Designing a nanobody against a bacterial DUF2642 domain-containing protein

This site asks a binder to cover exposed hydrophobic side chains that lie among acidic and basic ones, across helices, strands and loops. Burying the greasy parts is favorable, but nearby charges must either find partners or stay in water. The binder here is a nanobody (VHH), with three variable loops, CDR1 to CDR3, on a conserved framework.

The target sequence is: MKKKSDMDAAVAEDPLLRGLIEALGRKVEILAFGVSYIGKLESVDIDNGLAVIVDDEDRAMIELERITSLSLISS

The starting nanobody is: QVQLVESGGGLAQAGGSLRLSCAASGRTDDIQLIAWFRQPPGKEREFVAAGFWSSDTTYYADSVKGRFTISRDNAKNTVYLQMNSLKPEDTAVYYCAALVSGSGPDEPDRVYWGQGTQVTVSS

Structure prediction before any mutation:
């Protein structure tokens, strides 16, 4: 039976999840399904495997397994 | 909903130490992790350290590894950032953030931010 601490360590060692957590609240560009999503990274839904990007009034939920790149956008 | 209050900031000399606190209240059972960020003057906010709420897993930005340590006191719902060997480049407003699980399958996780606490390190 896998302990919770083992799952937390696996998340901390995942370069994508770690990059997303580090980018919280920053403007990002996410490439998924060959499409570029630009907006503020509002949240990472680890339980459901989603990144939440907001741009003005629009909200996009992007499946983590579909993300091919994550970049910070400087102001 | 979760509320976060930072404290412990102040003025320090280079080589000195400070300990920041991030006190959480509200639906604290839903917190997945607490992270520290900082915003130096005239720069964008940057990641410092993160710790999971229910485990001992932590990780740090390269610029603070070996100098900063994150810990928590579960009885007080408080996460600490021990900052040793302070440098002038550590001068920033420090924020804590909480990643909190959504309450249902259609509710995404949310991030809550504290108000920030100023750390100033003089040479």
């Amino acid at each position: 039976m896998k302990k919770k601490s083992d799952m937390d360590a696996a998340v901390a060692e995942d370069p994508l999840l770690r990059g997303l957590i580090e980018a919280l609240g920053r403007k990002v560009e996410i490439l998924a399904f060959g499409v570029s999503y630009i907006g503020k990274l509002e949240s990472v839904d680890i339980d459901n495997g989603l990144a939440v990007i907001v741009d003005d009034e629009d909200r996009a939920m992007i499946e983590l397994e579909r993300i091919t790149s994550l970049s910070l956008i400087s102001s | 909903q979760v509320q976060l209050v930072e404290s412990g900031g102040g003025l320090a000399q280079a080589g000195g130490s400070l300990r920041l606190s991030c006190a959480a209240s509200g639906r604290t059972d839903d917190i997945q992790l607490i992270a520290w960020f900082r915003q130096p003057p005239g720069k964008e906010r940057e990641f410092v350290a993160a710790g999971f709420w229910s485990s001992d897993t932590t990780y740090y930005a390269d610029s603070v590894k070996g100098r900063f340590t994150i810990s928590r006191d579960n009885a007080k719902n408080t996460v600490y950032l021990q900052m040793n060997s302070l440098k002038p480049e550590d001068t920033a407003v420090y924020y804590c953030a909480a990643l909190v699980s959504g309450s249902g399958p259609d509710e995404p996780d949310r991030v809550y931010w504290g108000q920030g606490t100023q750390v100033t390190v003089s040479s």

All structures and binding changes here come from computational prediction, not measurement. Numbering runs sequentially along each chain rather than following an antibody scheme. Each mutant is compared with the parent sequence, the best design up to that point. Substitutions are always in the binder.

The first mutant combines F to N at position 52 in CDR2 with S to E at position 101 in CDR3. F52 rests against the target's helical D8 and V11, and S101 hydrogen-bonds to target D47. Carrying both, the binder is predicted to interact far more weakly than the parent. No reliable binding pose emerges. Losing an aromatic ring and placing an acid near an aspartate are both plausible causes.

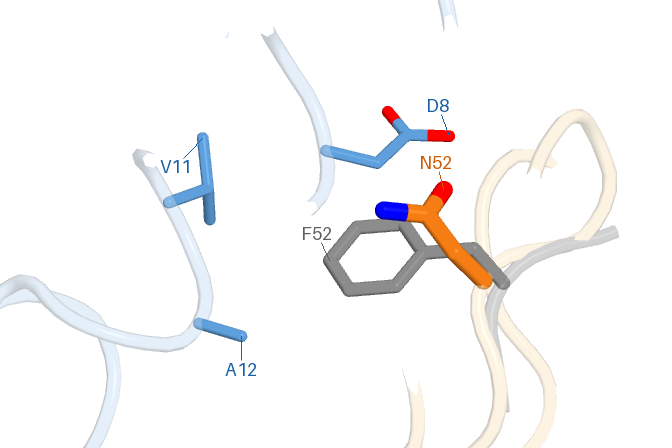
F to N at position 52, overlaid on the parent's pose near target D8, V11 and A12, with the old side chain gray, the new one orange and target residues blue. Each close-up shows one of several predicted models, with close polar atoms joined by dashes; the text goes by what most predictions agree on, which may be fewer bonds.

Next come R to K at position 110 and V to I at position 111, both in CDR3. R110 only grazes target S43, while V111 lies against target L24 and S43. This form is predicted to grip the target less tightly. Both new residues keep the same partners, though the binder's S55 loses its packing on target D8. The local contacts do not explain the decline.

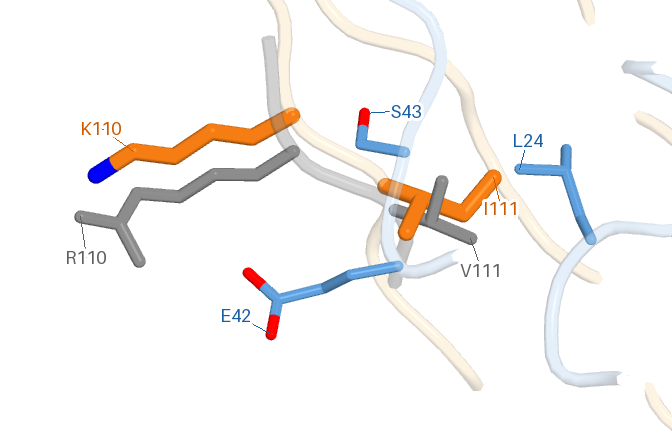
R to K at position 110 and V to I at position 111, with target L24, E42 and S43.

D to N at position 109 alters a CDR3 residue that hydrogen-bonds with target S43 and I46, packs on D45, and holds its negative charge near D45 and D47. Under this substitution, predicted affinity goes up, and the mutant becomes the parent sequence. N109 makes no steady contact, while the binder's Q32 shifts from target D47 to D45 and I46, and some hydrophobic packing is lost. Asparagine is nearly aspartate's shape without the charge, so relief of repulsion is the likely benefit.

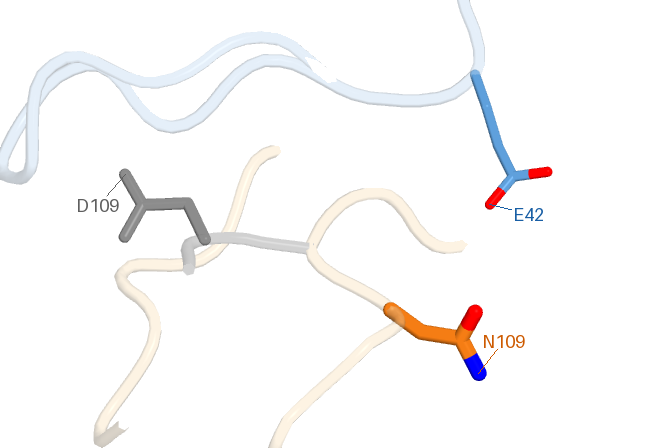
D to N at position 109, with the earlier binder overlaid on the new pose and target E42 drawn.

Another CDR3 mutant pairs G to L at position 102 with R to L at position 110. In the current parent, the G102 backbone hydrogen-bonds to target D45 and N48, and R110 packs on S43 and D45, forming a salt bridge with the latter. With two leucines, the modelled interaction is much weaker. The backbone bonds and local packing survive, but the salt bridge goes, as does the packing of binder S101 on target D47. Lost charge pairing or lost glycine flexibility could be responsible.

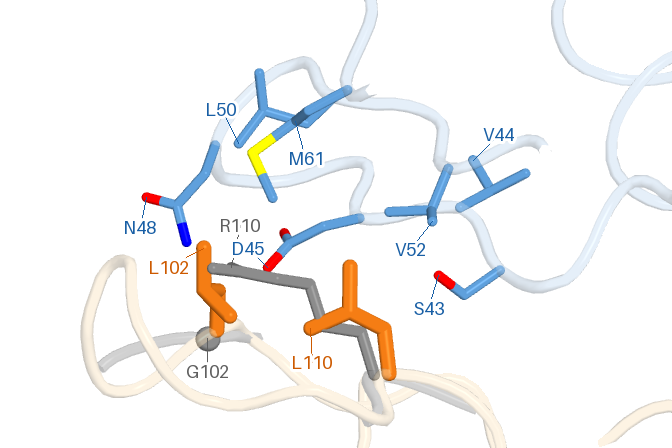
G to L at position 102 and R to L at position 110, with target residues including S43, D45 and N48.

In CDR2, T to V at position 57 accompanies Y to F at position 59. T57 touches target D8, and Y59 touches A12 and R18. This version is expected to hold the target more tightly, and both substitutions are carried forward. V57 now lies against target S5, D8 and A9, and F59 adds I21. The binder's L33 regains target I21, while CDR3 contacts reshuffle. Each substitution eliminates a hydroxyl, which probably makes burial against the helices easier, though their contributions cannot be separated.

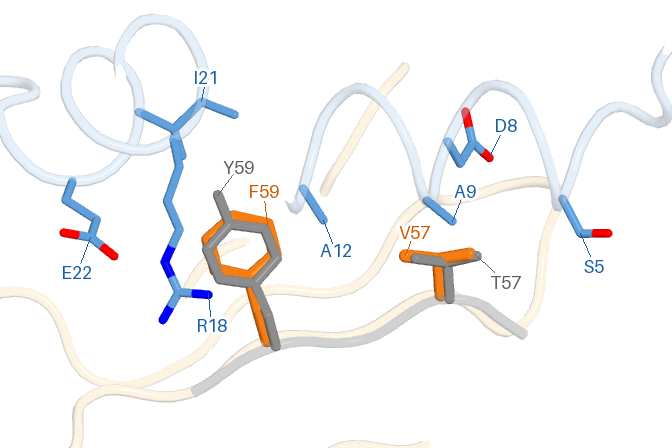
T to V at position 57 and Y to F at position 59, with target residues including S5, D8, A9, A12, R18 and I21.

I to V at position 34 in CDR1 comes with S to R at position 101. I34 has no consistent target contact, and S101 hydrogen-bonds to target D47. Computed affinity rises, making this the new parent. V34 still has no partner, but R101 forms a salt bridge with target D47 despite approaching the positive K4, and binder L99 regains target I46. The salt bridge is the natural explanation, although V34 could help indirectly.

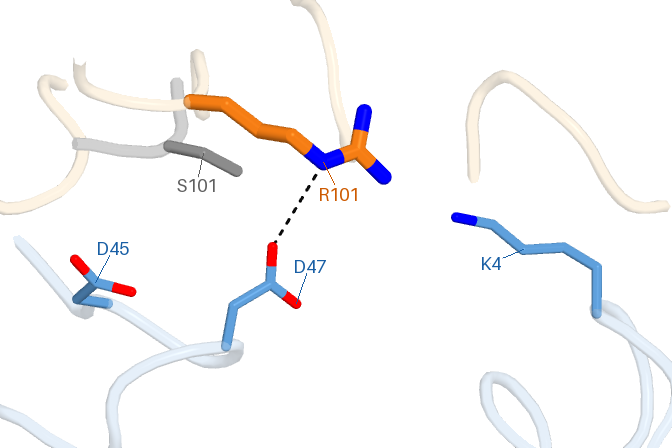
S to R at position 101, with target K4, D45 and D47.

V to T at position 111 puts a hydroxyl on the residue that packs against target L24 and S43. The predicted interaction roughly matches the parent's, so valine stays. T111 hydrogen-bonds to target S43 and the E42 backbone instead, apparently an even trade of packing for polar bonds.

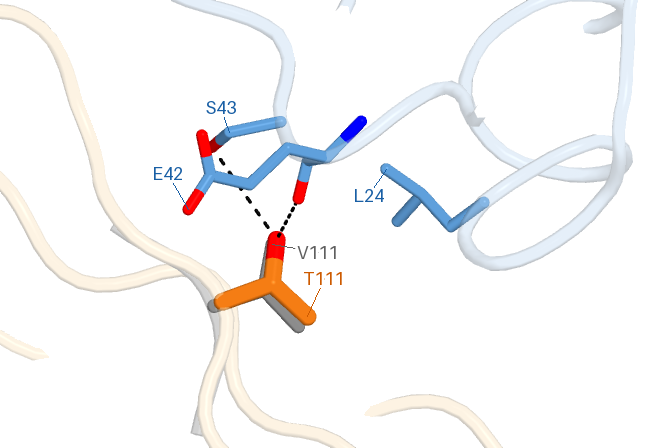
V to T at position 111, with target L24, E42 and S43.

G to K at position 104 and R to N at position 110 change CDR3 residues that now merely brush target N48 and S43, respectively. This form is modelled to grip about as tightly and is not kept. K104 finds no steady partner, and N110 remains marginal. Both probably face mostly water.

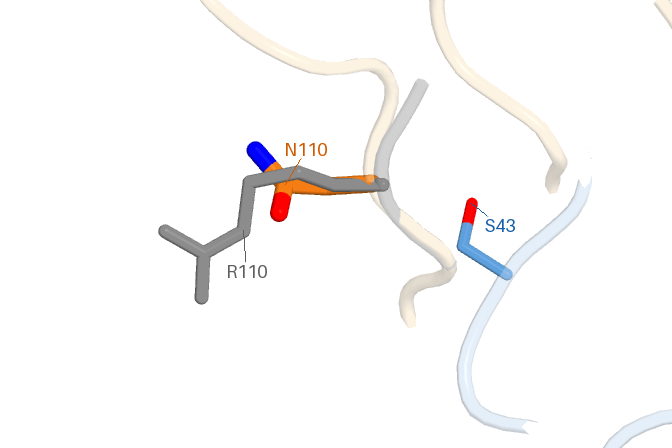
R to N at position 110, with target S43.

L to Y at position 33 in CDR1 is combined with F to D at position 59. Both original residues contact target I21, and F59 also covers A12 and R18. Predicted affinity falls sharply, and the model cannot settle on a pose. Aspartate might seem a partner for target R18, but it puts charge on a largely hydrophobic patch, while tyrosine may crowd I21. Either could be the cause.

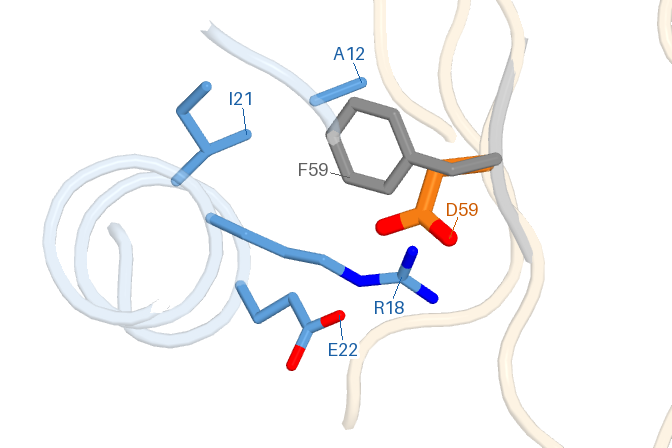
F to D at position 59, overlaid on the parent's pose near target A12, R18, I21 and E22.

R to E at position 110 reverses the charge of a residue that skims target S43. The binder's computed interaction is about as strong as before, and the parent stands. E110 is equally peripheral, suggesting that charge here matters little in this parent.

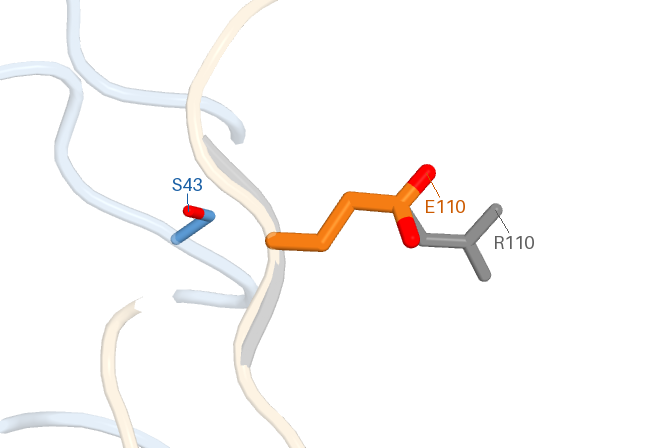
R to E at position 110, with target S43.

The same R to E at position 110 is then joined by P to Y at position 108, where the CDR3 proline sits on target D45, V52 and M61. The predicted grip is essentially unchanged, and neither is adopted. E110 stays at the margin. Y108 keeps proline's partners and adds packing and a hydrogen bond with target R59, with no evident payoff.

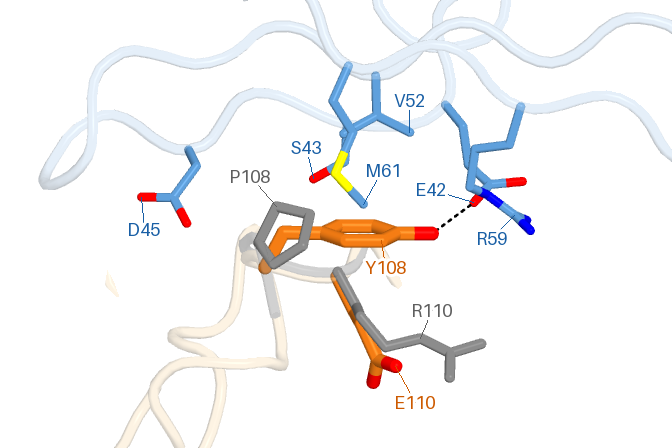
P to Y at position 108 and R to E at position 110, with target residues including S43, D45, V52, R59 and M61.

P to Y at position 108 is also tried with V to T at position 111, replacing the residues that cover target D45, V52 and M61, and L24 and S43. Expected affinity holds steady, so the parent remains. Y108 hydrogen-bonds to target E42 and R59 but leaves D45, and T111 bonds to E42 and S43. These bonds may only repay those the polar groups give up with water.

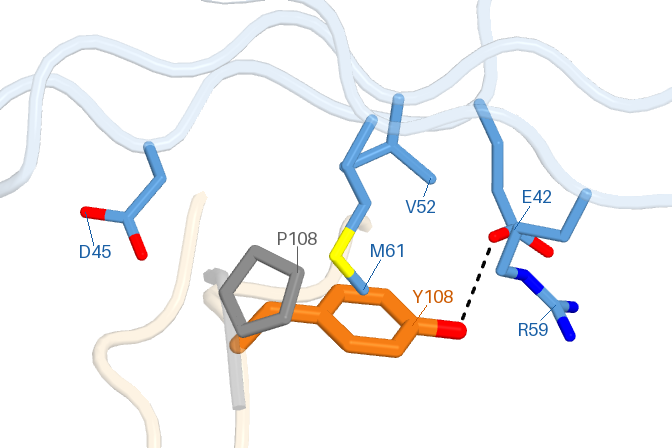
P to Y at position 108, with target E42, D45, V52, R59 and M61.

L to F at position 33 enlarges a side chain that rests on target I21. The modelled interaction is weaker than the parent's. F33 reaches target I21, L24 and I46, but binder L99 loses I46 and binder Q32 loses its hydrogen bond to D47. The ring seems to win its contacts by displacing its neighbors.

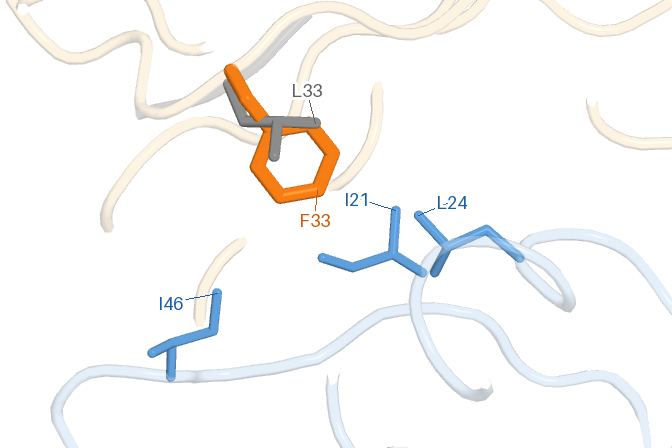
L to F at position 33, with target I21, L24 and I46.

F to T at position 52 is paired with G to R at position 104. F52 covers target D8 and V11, whereas G104 hardly reaches N48. This form is predicted to hold on less tightly. R104 has no steady partner, and T52 hydrogen-bonds to target D8 but gives up V11. Binder V57 and F59 pick up V11, while packing on target S5 is lost. The missing ring is the likelier cause, since lysine at position 104 was tolerated in an earlier mutant.

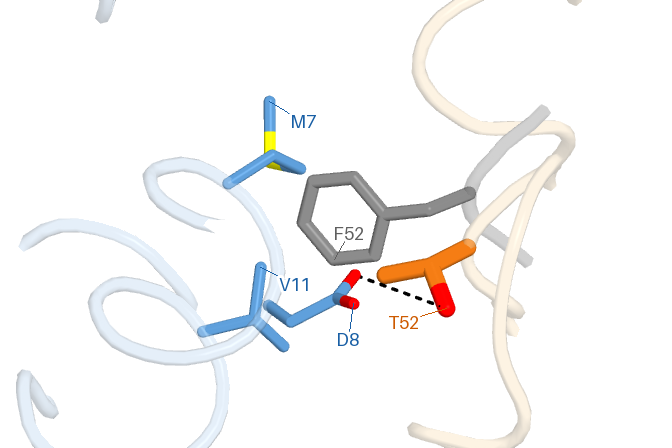
F to T at position 52, with target M7, D8 and V11.

Q to Y at position 32 in CDR1 comes with F to Y at position 52. Q32 packs on target I46 and hydrogen-bonds to D47, and F52 lies on D8 and V11. Computed affinity drops steeply. Y32 exchanges its contacts for a bond to the target's V44 backbone, Y52 loses V11, and binder L99 moves from target I46 to L24. Two hydrophobic contact points are disturbed together, so neither tyrosine can be singled out.

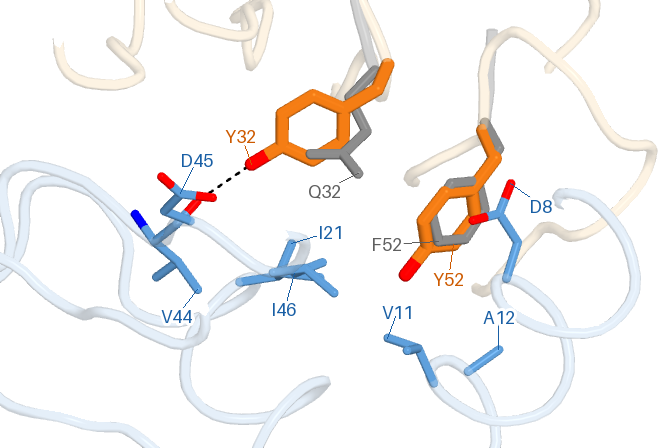
Q to Y at position 32 and F to Y at position 52, with target residues including D8, V11, V44 and I46.

V to L at position 57 lengthens the residue lying against target S5, D8 and A9. With leucine, the predicted interaction is weaker. L57 loses target S5, binder F59 loses A12, binder Q32 loses I46, and the binder's Y60 backbone no longer bonds to R18. The longer side chain probably nudges the binder away from the helices.

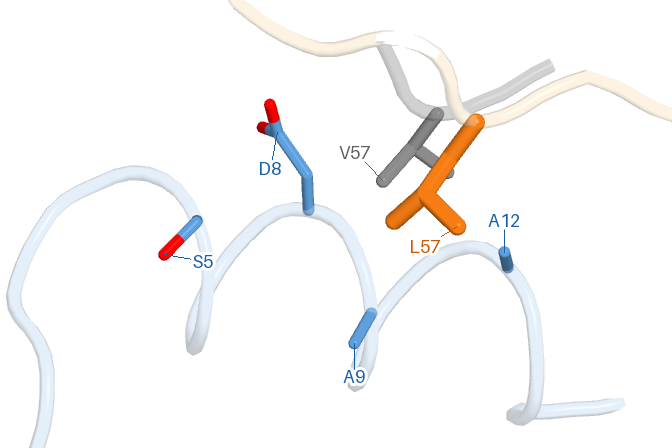
V to L at position 57, with target S5, D8, A9 and A12.

S to A at position 54 in CDR2 accompanies D to N at position 106 in CDR3. S54 packs on target K4, and D106 just brushes M61. This form is expected to grip about equally well and is set aside. Both contacts persist. Unlike D109, D106 has no close acidic partner on the target, so there may be little repulsion to relieve.

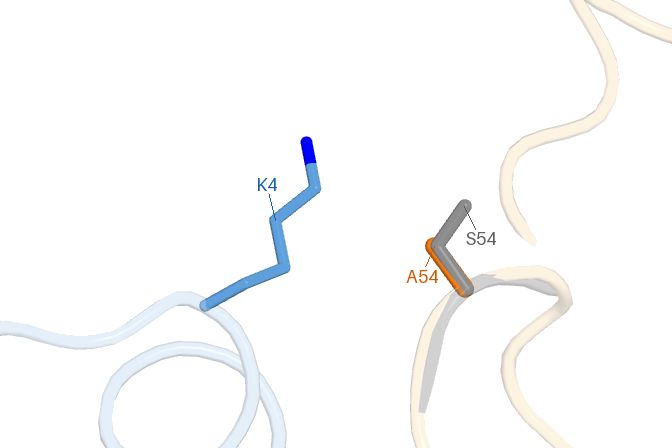
S to A at position 54, with target K4.

P to Y at position 108, on its own, replaces the proline on target D45, V52 and M61. Predicted affinity stays level, and proline is retained. Y108 packs on target V52, R59 and M61 and hydrogen-bonds to E42 and R59, but leaves D45. Again, extra contacts bring no clear gain.

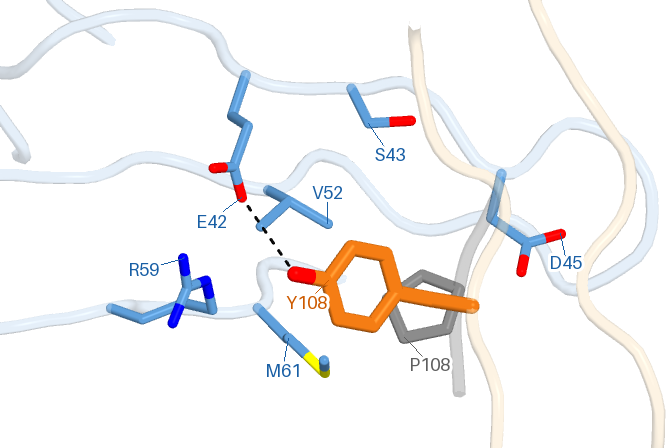
P to Y at position 108, with target residues including E42, D45, V52, R59 and M61.

The best design overall carries I to V at position 34, T to V at position 57, Y to F at position 59, S to R at position 101 and D to N at position 109. It is predicted to bind far better than the start, with a confidently modelled interface in which the N109 backbone bonds to target S43 and D45.

Its sequence is: QVQLVESGGGLAQAGGSLRLSCAASGRTDDIQLVAWFRQPPGKEREFVAAGFWSSDVTFYADSVKGRFTISRDNAKNTVYLQMNSLKPEDTAVYYCAALVRGSGPDEPNRVYWGQGTQVTVSS

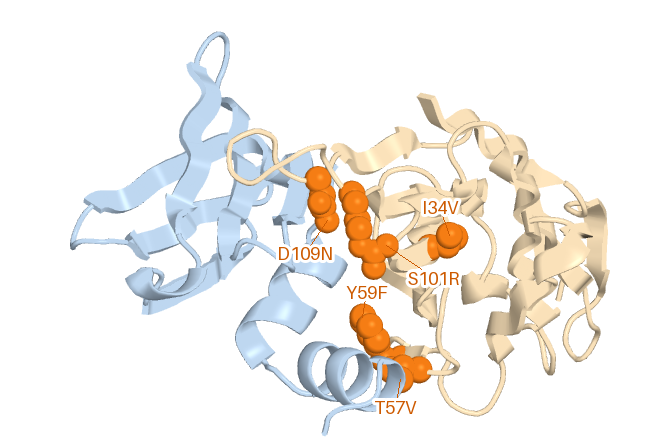
The final complex, with the target pale blue, the binder pale orange and side chains that differ from the start as orange spheres.

Against the target's helices, the predictions favor closely fitted hydrophobic side chains: binder F52 on V11, V57 on S5 and A9, F59 on A12 and I21, and L33 on I21. Greater bulk at position 33 or 57 is disfavored. Every mutant that makes position 52 or 59 more polar also fares worse, though each carries a second substitution.

Near the target's acidic D45 and D47, the predictions favor a neutral residue at binder position 109 and probably arginine at 101, so acids are best avoided there. Binder Q32 and L99, which cover target I46, are worth preserving, and G102 is safest left alone. Position 111 accepts valine or threonine, while positions 108 and 110 tolerate the changes tried in the best design without gaining from them. Overall, this target appears to reward snug fit and compatible charge more than additional contacts.